# Designing a nanobody against a MoaD/ThiS family protein

The target is a MoaD/ThiS family protein from unclassified Euryarchaeota.

Target sequence: MLQADGSRDVQETRGMGDASGGSIEVYVPYPLRGLTNGIGTVEIRAADLGQAIAELNRRFPGLAYRILDDQGRLRRFVNAFVNDEPVSHLSPNDVPLRTGDVVTILPSVAGG

Starting nanobody, numbered sequentially along the chain: EVQLVESGGGLVQAGGSLRLSCVASGIIISKHMIAWYRQPPGNERDWVATIILGLKVYADSVKGRFTVSRDNAKNTLYLQMNSLEPEDTATYYCWDYDNKIWGQGTLVTVSS

Predicted structure:
């Protein structure tokens, strides 16, 4: 009894990283969890940090605006790590990701 | 009312180039997360490229050949398609993630 599958809903769109992206985990720090409905770890598919940030924003609208500046770089007060290695100094598109990687995003300071 | 209107599609030989336009009304396109998708005949819509702030991300199949950009004064998103292949044949749509609105699409046919 096979009917037209969920593809008829057309909500199923193949997203960023589907062709070559690995399954990674992103740790979302407590100050950003208002945007993730309290979720602290998000599993996504992405081939690099740029795709990961775009996919996070697709799923949880607003996250990219807290993480990126107008040039698409990590904001100065945002720290990012891949498997505990700092990557905040790199363009997000230049940070490759592989299945099993853990991305940690930490806001550094809320001044004032 | 939010509207997205694509144009610029047509018939082109393999190796050729086209530039698609997506003119937005009812939003300020530079403040939204916007993507290009494409739907090959008889298939689902596939992600092509996304722009958010200054971050631009691409599907592996188009990386190096396609470029997304915006003209904020014209409230228009562009997709420059170079080195076109028959596999690029599809109806191309722009998508506003924030309002969940599709354009009507523009057909691109790449002949061998």
């Amino acid at each position: 009894m096979l009917q037209a599958d969920g593809s008829r809903d057309v909500q199923e769109t193949r997203g960023m990283g589907d062709a070559s992206g690995g399954s990674i985990e992103v740790y979302v720090p407590y100050p950003l969890r208002g945007l993730t409905n309290g979720i602290g770890t998000v599993e996504i598919r992405a081939a690099d940090l740029g795709q990961a940030i775009a996919e996070l924003n697709r799923r949880f609208p607003g996250l990219a605006y807290r993480i990126l500046d107008d040039q698409g770089r990590l904001r100065r007060f945002v720290n990012a790590f891949v498997n505990d290695e700092p990557v905040s100094h790199l363009s997000p598109n230049d940070v490759p990701l592989r299945t099993g990687d853990v991305v940690t995003i930490l806001p550094s300071v809320a001044g004032g | 009312e939010v509207q997205l209107v694509e144009s610029g599609g047509g018939l082109v030989q393999a190796g050729g180039s086209l530039r698609l336009s997506c003119v937005a009304s009812g939003i300020i396109i530079s403040k939204h997360m916007i993507a290009w998708y494409r739907q090959p005949p008889g298939n689902e819509r596939d992600w092509v490229a996304t722009i958010i702030l200054g971050l631009k991300v691409y599907a592996d199949s188009v990386k190096g050949r396609f470029t997304v950009s915006r003209d904020n004064a014209k409230n228009t998103l562009y997709l420059q398609m170079n080195s076109l292949e028959p596999e690029d044949t599809a109806t191309y749509y722009c998508w506003d993630y924030d309002n969940k609105i599709w354009g009507q699409g523009t057909l691109v046919t790449v002949s061998s």

All structures and binding changes here come from a computational model's assessment of predicted interfaces, with nothing measured.

## Step 1: I52F/Y58T/Y97E

The binder's I52 (CDR2) packs against target N57, A64 and Y65, its Y58 (CDR2) grazes target Q51, and its Y97 (CDR3) rests on target R58. How does I52F/Y58T/Y97E compare with the starting design, our first reference?

Result: It is predicted to bind far worse, with no reliable placement. Glutamate could pair with the arginine but gives up ring packing, and phenylalanine may crowd its site.

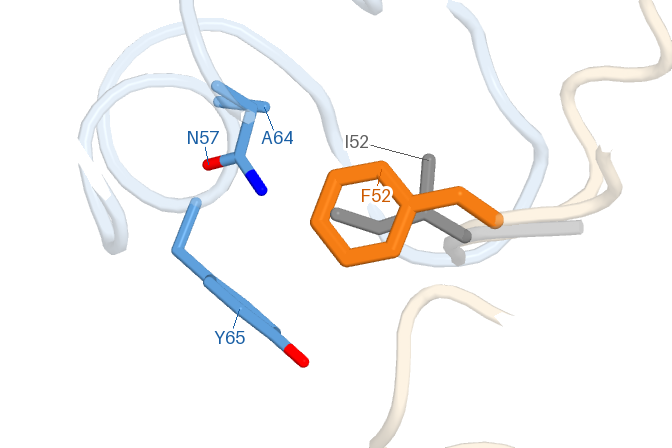
I52F beside target N57, A64 and Y65, with the old side chain gray, the new one orange and target residues blue. The close-ups each come from a single predicted structure, whose polar contacts are dashed; the discussion ignores those that don't recur across predictions.

## Step 2: I52N/L55T/V57Y

Near I52 in CDR2, binder L55 touches target G50 and L68, while binder V57 meets target M16, G50 and Q51. What happens when I52N/L55T/V57Y introduces polar groups here?

Result: Predicted affinity decreases sharply, and the binding mode is unresolved. Lost hydrophobic packing or the bulky tyrosine could be responsible.

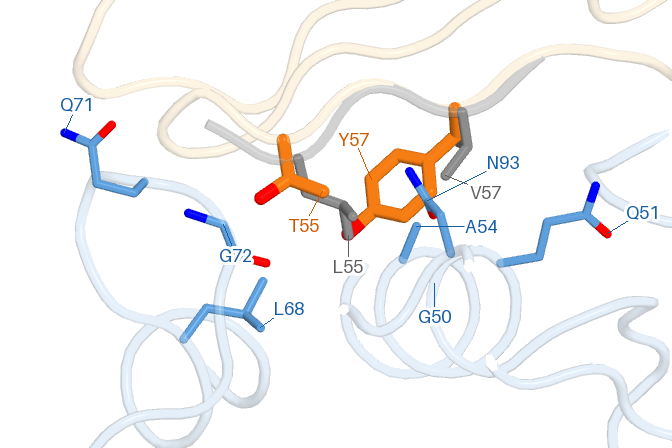
V57Y and L55T overlaid on the reference pose, near target G50, Q51 and L68.

## Step 3: L53R/K56R/Y97L

In CDR2, L53 lies against target Y65, L68 and D70, and K56 hydrogen-bonds to the backbone of target N93. Y97 contacts target R58. What does L53R/K56R/Y97L do?

Result: It comes out behind in the prediction. Binder R53 forms a salt bridge with target D70 but approaches the like-charged target R75, while positions 56 and 97 keep their partners. The binder shifts, gaining some contacts but pulling K31 and I52 off target Y65, and M33 off target R58. These costs may outweigh the salt bridge.

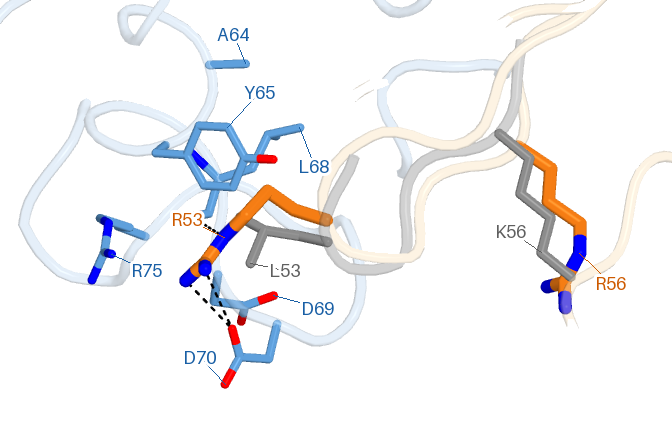
L53R and K56R with target Y65, L68, D70 and R75.

## Step 4: I52K/Y97H

Binder I52 offers a nonpolar surface to target A64 and Y65, and binder Y97 lays its ring against target R58. How do lysine and histidine fare in their places?

Result: The pair is expected to reduce affinity greatly, and no convincing complex emerges. Burying lysine's charge may be costly, though histidine could also contribute.

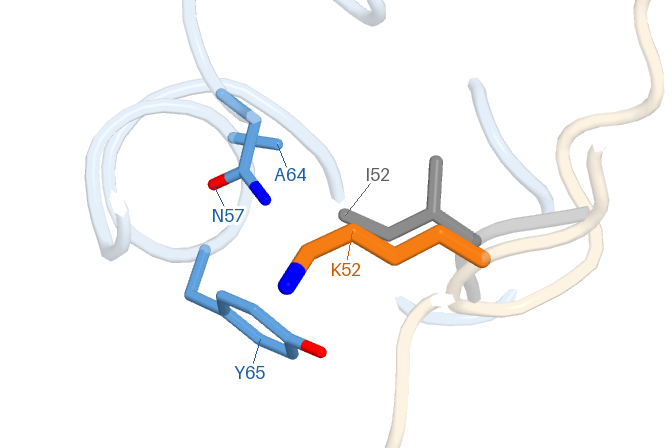
I52K overlaid on the reference pose, beside target N57, A64 and Y65.

## Step 5: L55I/K56G

Binder L55 contacts target G50 and L68, and its neighbor K56 bonds to the backbone of target N93. What follows from L55I/K56G?

Result: The variant falls far behind in the prediction, without a dependable pose. Isoleucine branches closer to the backbone than leucine and may fit poorly, while glycine may loosen the loop.

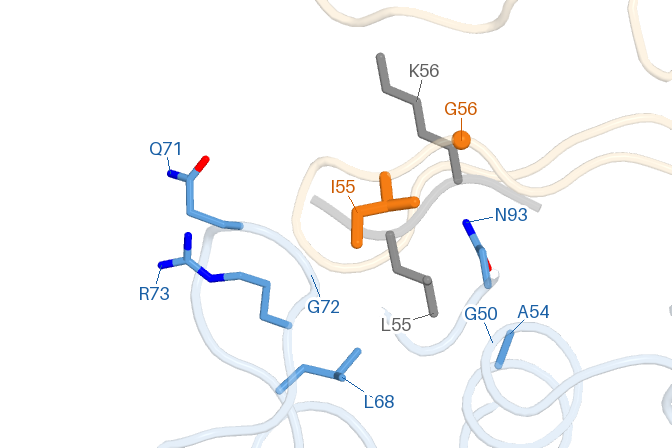
L55I and K56G overlaid on the reference pose, near target G50, L68 and N93.

## Step 6: M33R/L53S

M33 in CDR1 packs against target M16, A54, N57 and R58, while binder L53 covers target Y65, L68 and D70. How does M33R/L53S change predicted binding?

Result: It is predicted to impair binding severely, leaving the orientation uncertain. The new arginine may repel target R58, and serine offers little nonpolar surface.

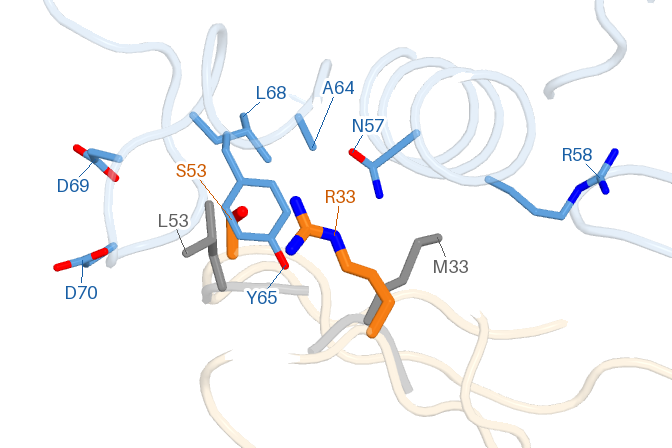
M33R and L53S overlaid on the reference pose, near target N57, R58, Y65 and L68.

## Step 7: I52V/L53P/K100D

Binder I52 and L53 both touch target Y65, whereas K100 in CDR3 has no lasting target contact. Where does I52V/L53P/K100D land?

Result: Predicted affinity drops steeply, with no trustworthy pose. Proline may distort CDR2, but its effect cannot be separated from the smaller valine or the charge reversal.

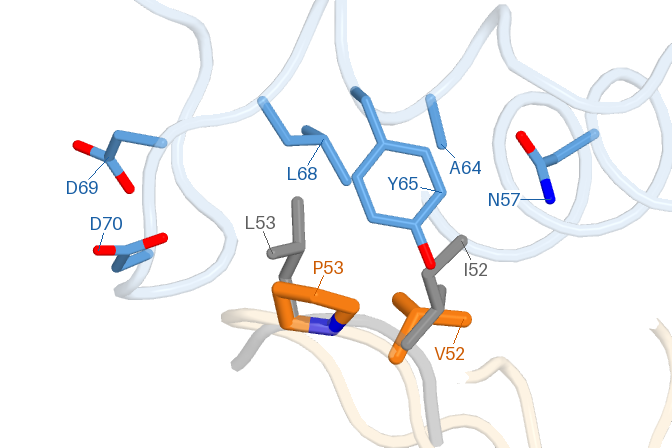
L53P and I52V overlaid on the reference pose, near target N57, Y65 and L68.

## Step 8: H32N

H32 in CDR1 only brushes target Y65. What comes of replacing it with the smaller, polar asparagine?

Result: H32N is predicted to bind better and becomes the reference. Asparagine touches target Y65 just as lightly, so the contacts do not explain the gain.

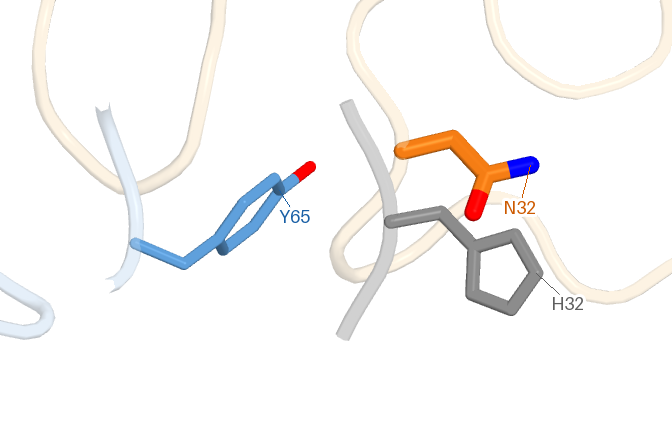
H32N beside target Y65.

## Step 9: I28T/I52V/Y97F

I28 in CDR1 makes no stable target contact. Binder I52 meets target N57, A64 and Y65, and binder Y97 meets target R58. How does the modest trimming of I28T/I52V/Y97F fare?

Result: The variant is predicted to bind much worse and cannot be placed reliably. Each mutation is small, and nothing identifies which matters.

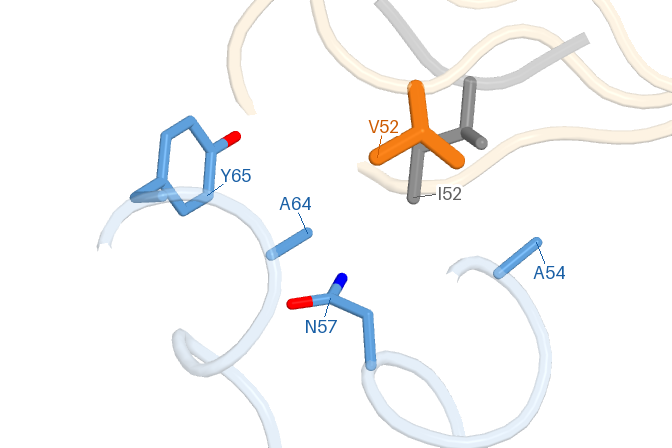
I52V with target A54, N57, A64 and Y65.

## Step 10: Y97L

Binder Y97 presents an aromatic ring to target R58. What happens when leucine replaces it, with nothing else changed?

Result: Predicted affinity decreases greatly. Leucine still contacts target R58, and binder W47 gains target Q51. A flat ring probably suits arginine better, since it can stack against the charged group. The loss was milder in step 3, so context seems to matter.

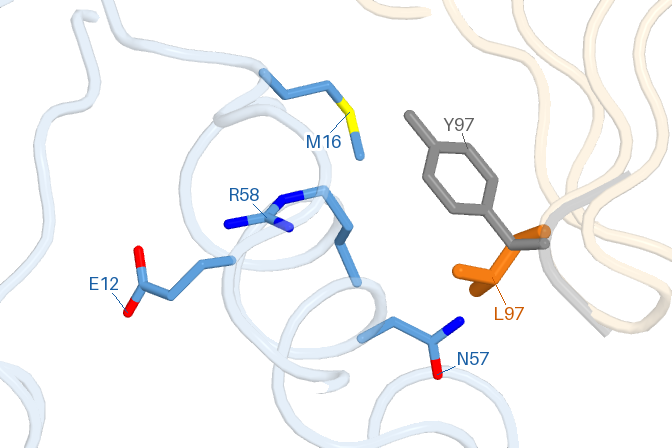
Y97L with target E12, M16, N57 and R58.

## Step 11: M33F/L53V/Y97F

Binder M33 touches target M16, A54, N57 and R58, binder L53 touches target Y65, L68 and D70, and binder Y97 touches target R58. What is the effect of M33F/L53V/Y97F?

Result: It comes out ahead in the prediction, and all three mutations join the reference. Both phenylalanines contact target M16 and R58, although position 33 loses target A54. Binder V53 trades target D70 for A64, binder L55 gains target G72 and P92, and binder W47 gains target Q51. Binder K31 and I52 loosen from target Y65, and binder G54 loses its backbone bond to target D70. Better nonpolar packing plausibly compensates, but no single mutation can take the credit.

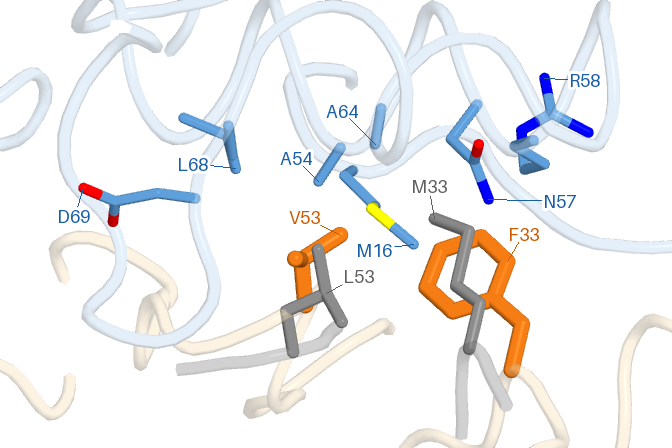
L53V and M33F with target M16, N57, R58, A64 and L68.

## Step 12: L55I/Y58F

Binder L55 now nestles among target L68, G72, P92 and N93, and binder Y58 hydrogen-bonds to the backbone of target Q51. How does the conservative L55I/Y58F compare?

Result: It is expected to reduce affinity sharply, and the pose is unresolved. Isoleucine at 55 recurs from step 5, which casts suspicion on its shape without clearing Y58F.

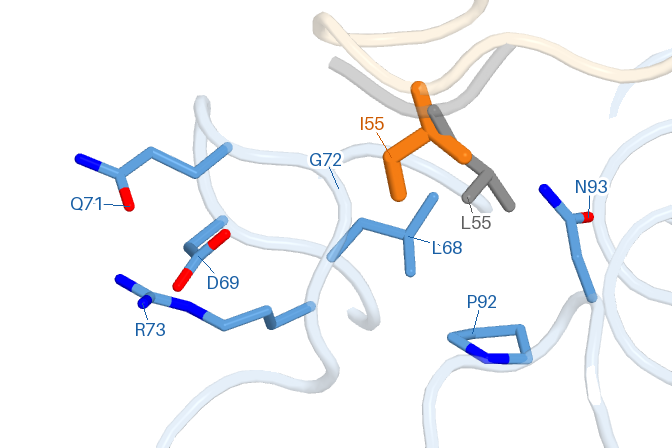
L55I overlaid on the reference pose, among target L68, G72, P92 and N93.

## Step 13: V53N/A59Y

Binder V53 sits against target A64, Y65 and L68, while A59 in CDR2 skims target Q51. What do asparagine and tyrosine bring?

Result: Predicted binding is far worse, with no credible arrangement. Asparagine probably suits this nonpolar patch poorly, and tyrosine may add crowding.

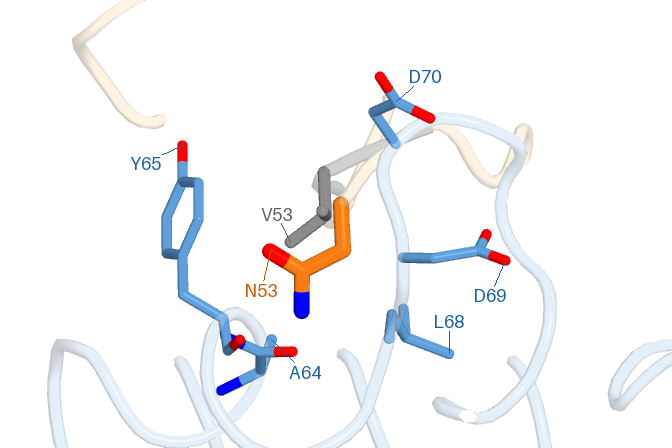
V53N overlaid on the reference pose, near target A64, Y65 and L68.

## Step 14: L55V

Binder L55 reaches target loop residues L68, G72, P92 and N93. How does the shorter valine do there?

Result: This mutation alone is predicted to impair binding heavily, leaving no dependable pose. Threonine, isoleucine and valine all branch next to the backbone, so their shared outcome suggests that the site needs leucine's shape as well as its hydrophobicity.

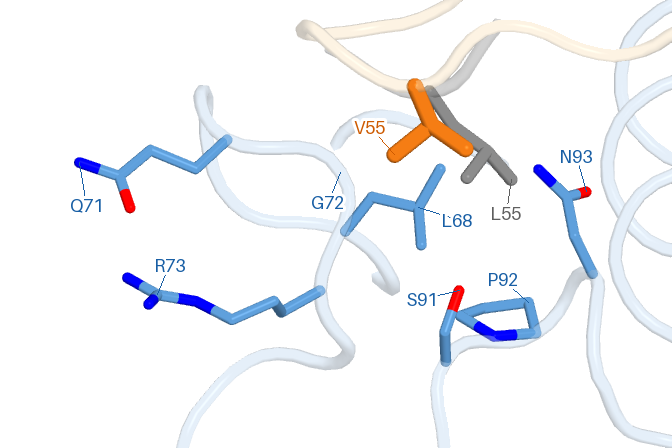
L55V overlaid on the reference pose, among target L68, G72, P92 and N93.

## Step 15: G54P/L55V

G54 in CDR2 lightly touches target D69 through G72, next to binder L55 and its contact with target L68. What happens when proline accompanies L55V?

Result: The pair finishes far behind in the prediction, again without a reliable placement. L55V alone does as much, so proline offers no rescue and its own effect is unclear.

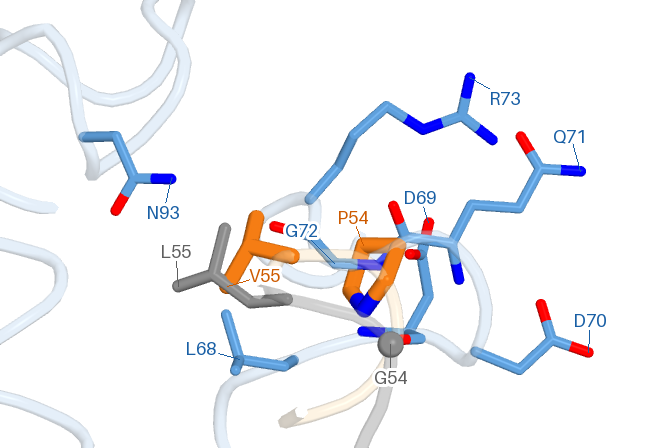
L55V and G54P overlaid on the reference pose, near target L68, D70 and G72.

## Step 16: K31D/F33M/V53I

K31 in CDR1 grazes target Y65, binder F33 contacts target M16, N57 and R58, and binder V53 meets target A64, Y65 and L68. How does K31D/F33M/V53I fare?

Result: Predicted affinity decreases markedly, and no clear binding mode remains. Losing the ring at 33 may contribute, but the starting design managed with methionine, so the other mutations are also suspect.

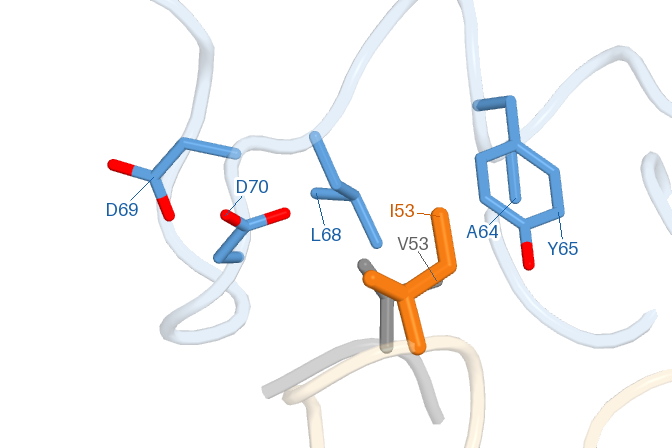
V53I with target A64, Y65 and L68.

## Step 17: I52Y/K56R/A59P

Binder I52 contacts target N57 and A64, binder K56 bonds to the backbone of target N93, and binder A59 lies near target Q51. What does I52Y/K56R/A59P do?

Result: It is predicted to bind far worse, with an uncertain pose. K56R kept its bond in step 3, so crowding by tyrosine or strain from proline seems likelier.

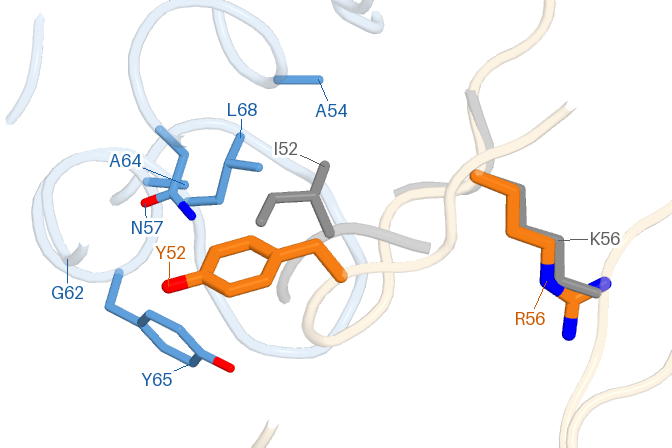
I52Y and K56R overlaid on the reference pose, near target N57, A64 and Y65.

## Step 18: I52V/Y58G

Binder I52 packs against target N57 and A64, and binder Y58 hydrogen-bonds to the backbone of target Q51. What happens when I52V/Y58G shrinks both?

Result: The pair is expected to enhance affinity and becomes the reference. Binder V52 contacts target A54 and N57. Binder G58 keeps the bond to target Q51, which therefore needs no side chain. Less bulk may let CDR2 settle better. I52V also appeared in steps 7 and 9, both far behind in the prediction, so the accompanying residues appear to matter.

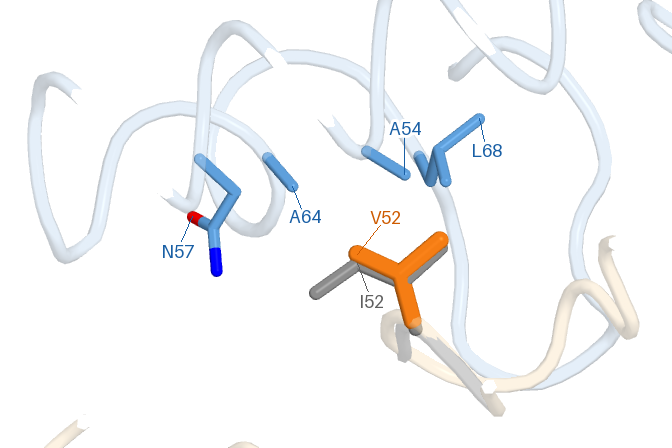
I52V with target A54, N57, A64 and L68.

## What this target wants from a binder

The best design carries H32N/M33F/I52V/L53V/Y58G/Y97F. It is predicted to bind far better than the start, with a confidently modelled interface.

Final sequence: EVQLVESGGGLVQAGGSLRLSCVASGIIISKNFIAWYRQPPGNERDWVATIVVGLKVGADSVKGRFTVSRDNAKNTLYLQMNSLEPEDTATYYCWDFDNKIWGQGTLVTVSS

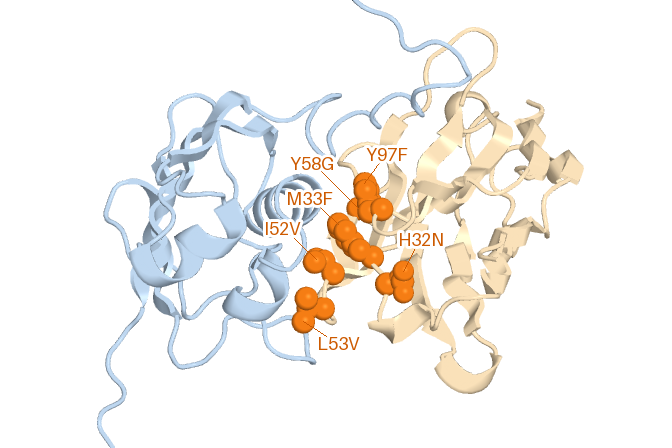
The whole final complex, with the target pale blue, the binder pale orange and side chains that differ from the start as orange spheres.

The predictions favor compact, nonpolar side chains in CDR2: binder V52 against target helix residues A54 and N57, V53 against target A64, Y65 and L68, and V57 against target G50 and Q51. Binder L55 fits among the target's loops, while binder K56 and G58 bond to the backbone of target N93 and Q51, respectively. Aromatic rings at binder 33 and 97 suit target M16 and R58, and asparagine is preferred to histidine at 32 for reasons the contacts leave open.

The unchanged framework also contributes, though no step tests it. Binder E44 and D46 form salt bridges with target R14, and binder K63 with target D48. Binder Y37 and W102 pack against target T13, and W47 against target M16 and Q51.

The clearest mutations to avoid are L55V and Y97L, each tested alone. Less directly, because they come in combinations, the predictions disfavor bulky or polar residues at binder 52, polar or charged ones at 53, arginine at 33 and prolines in CDR2.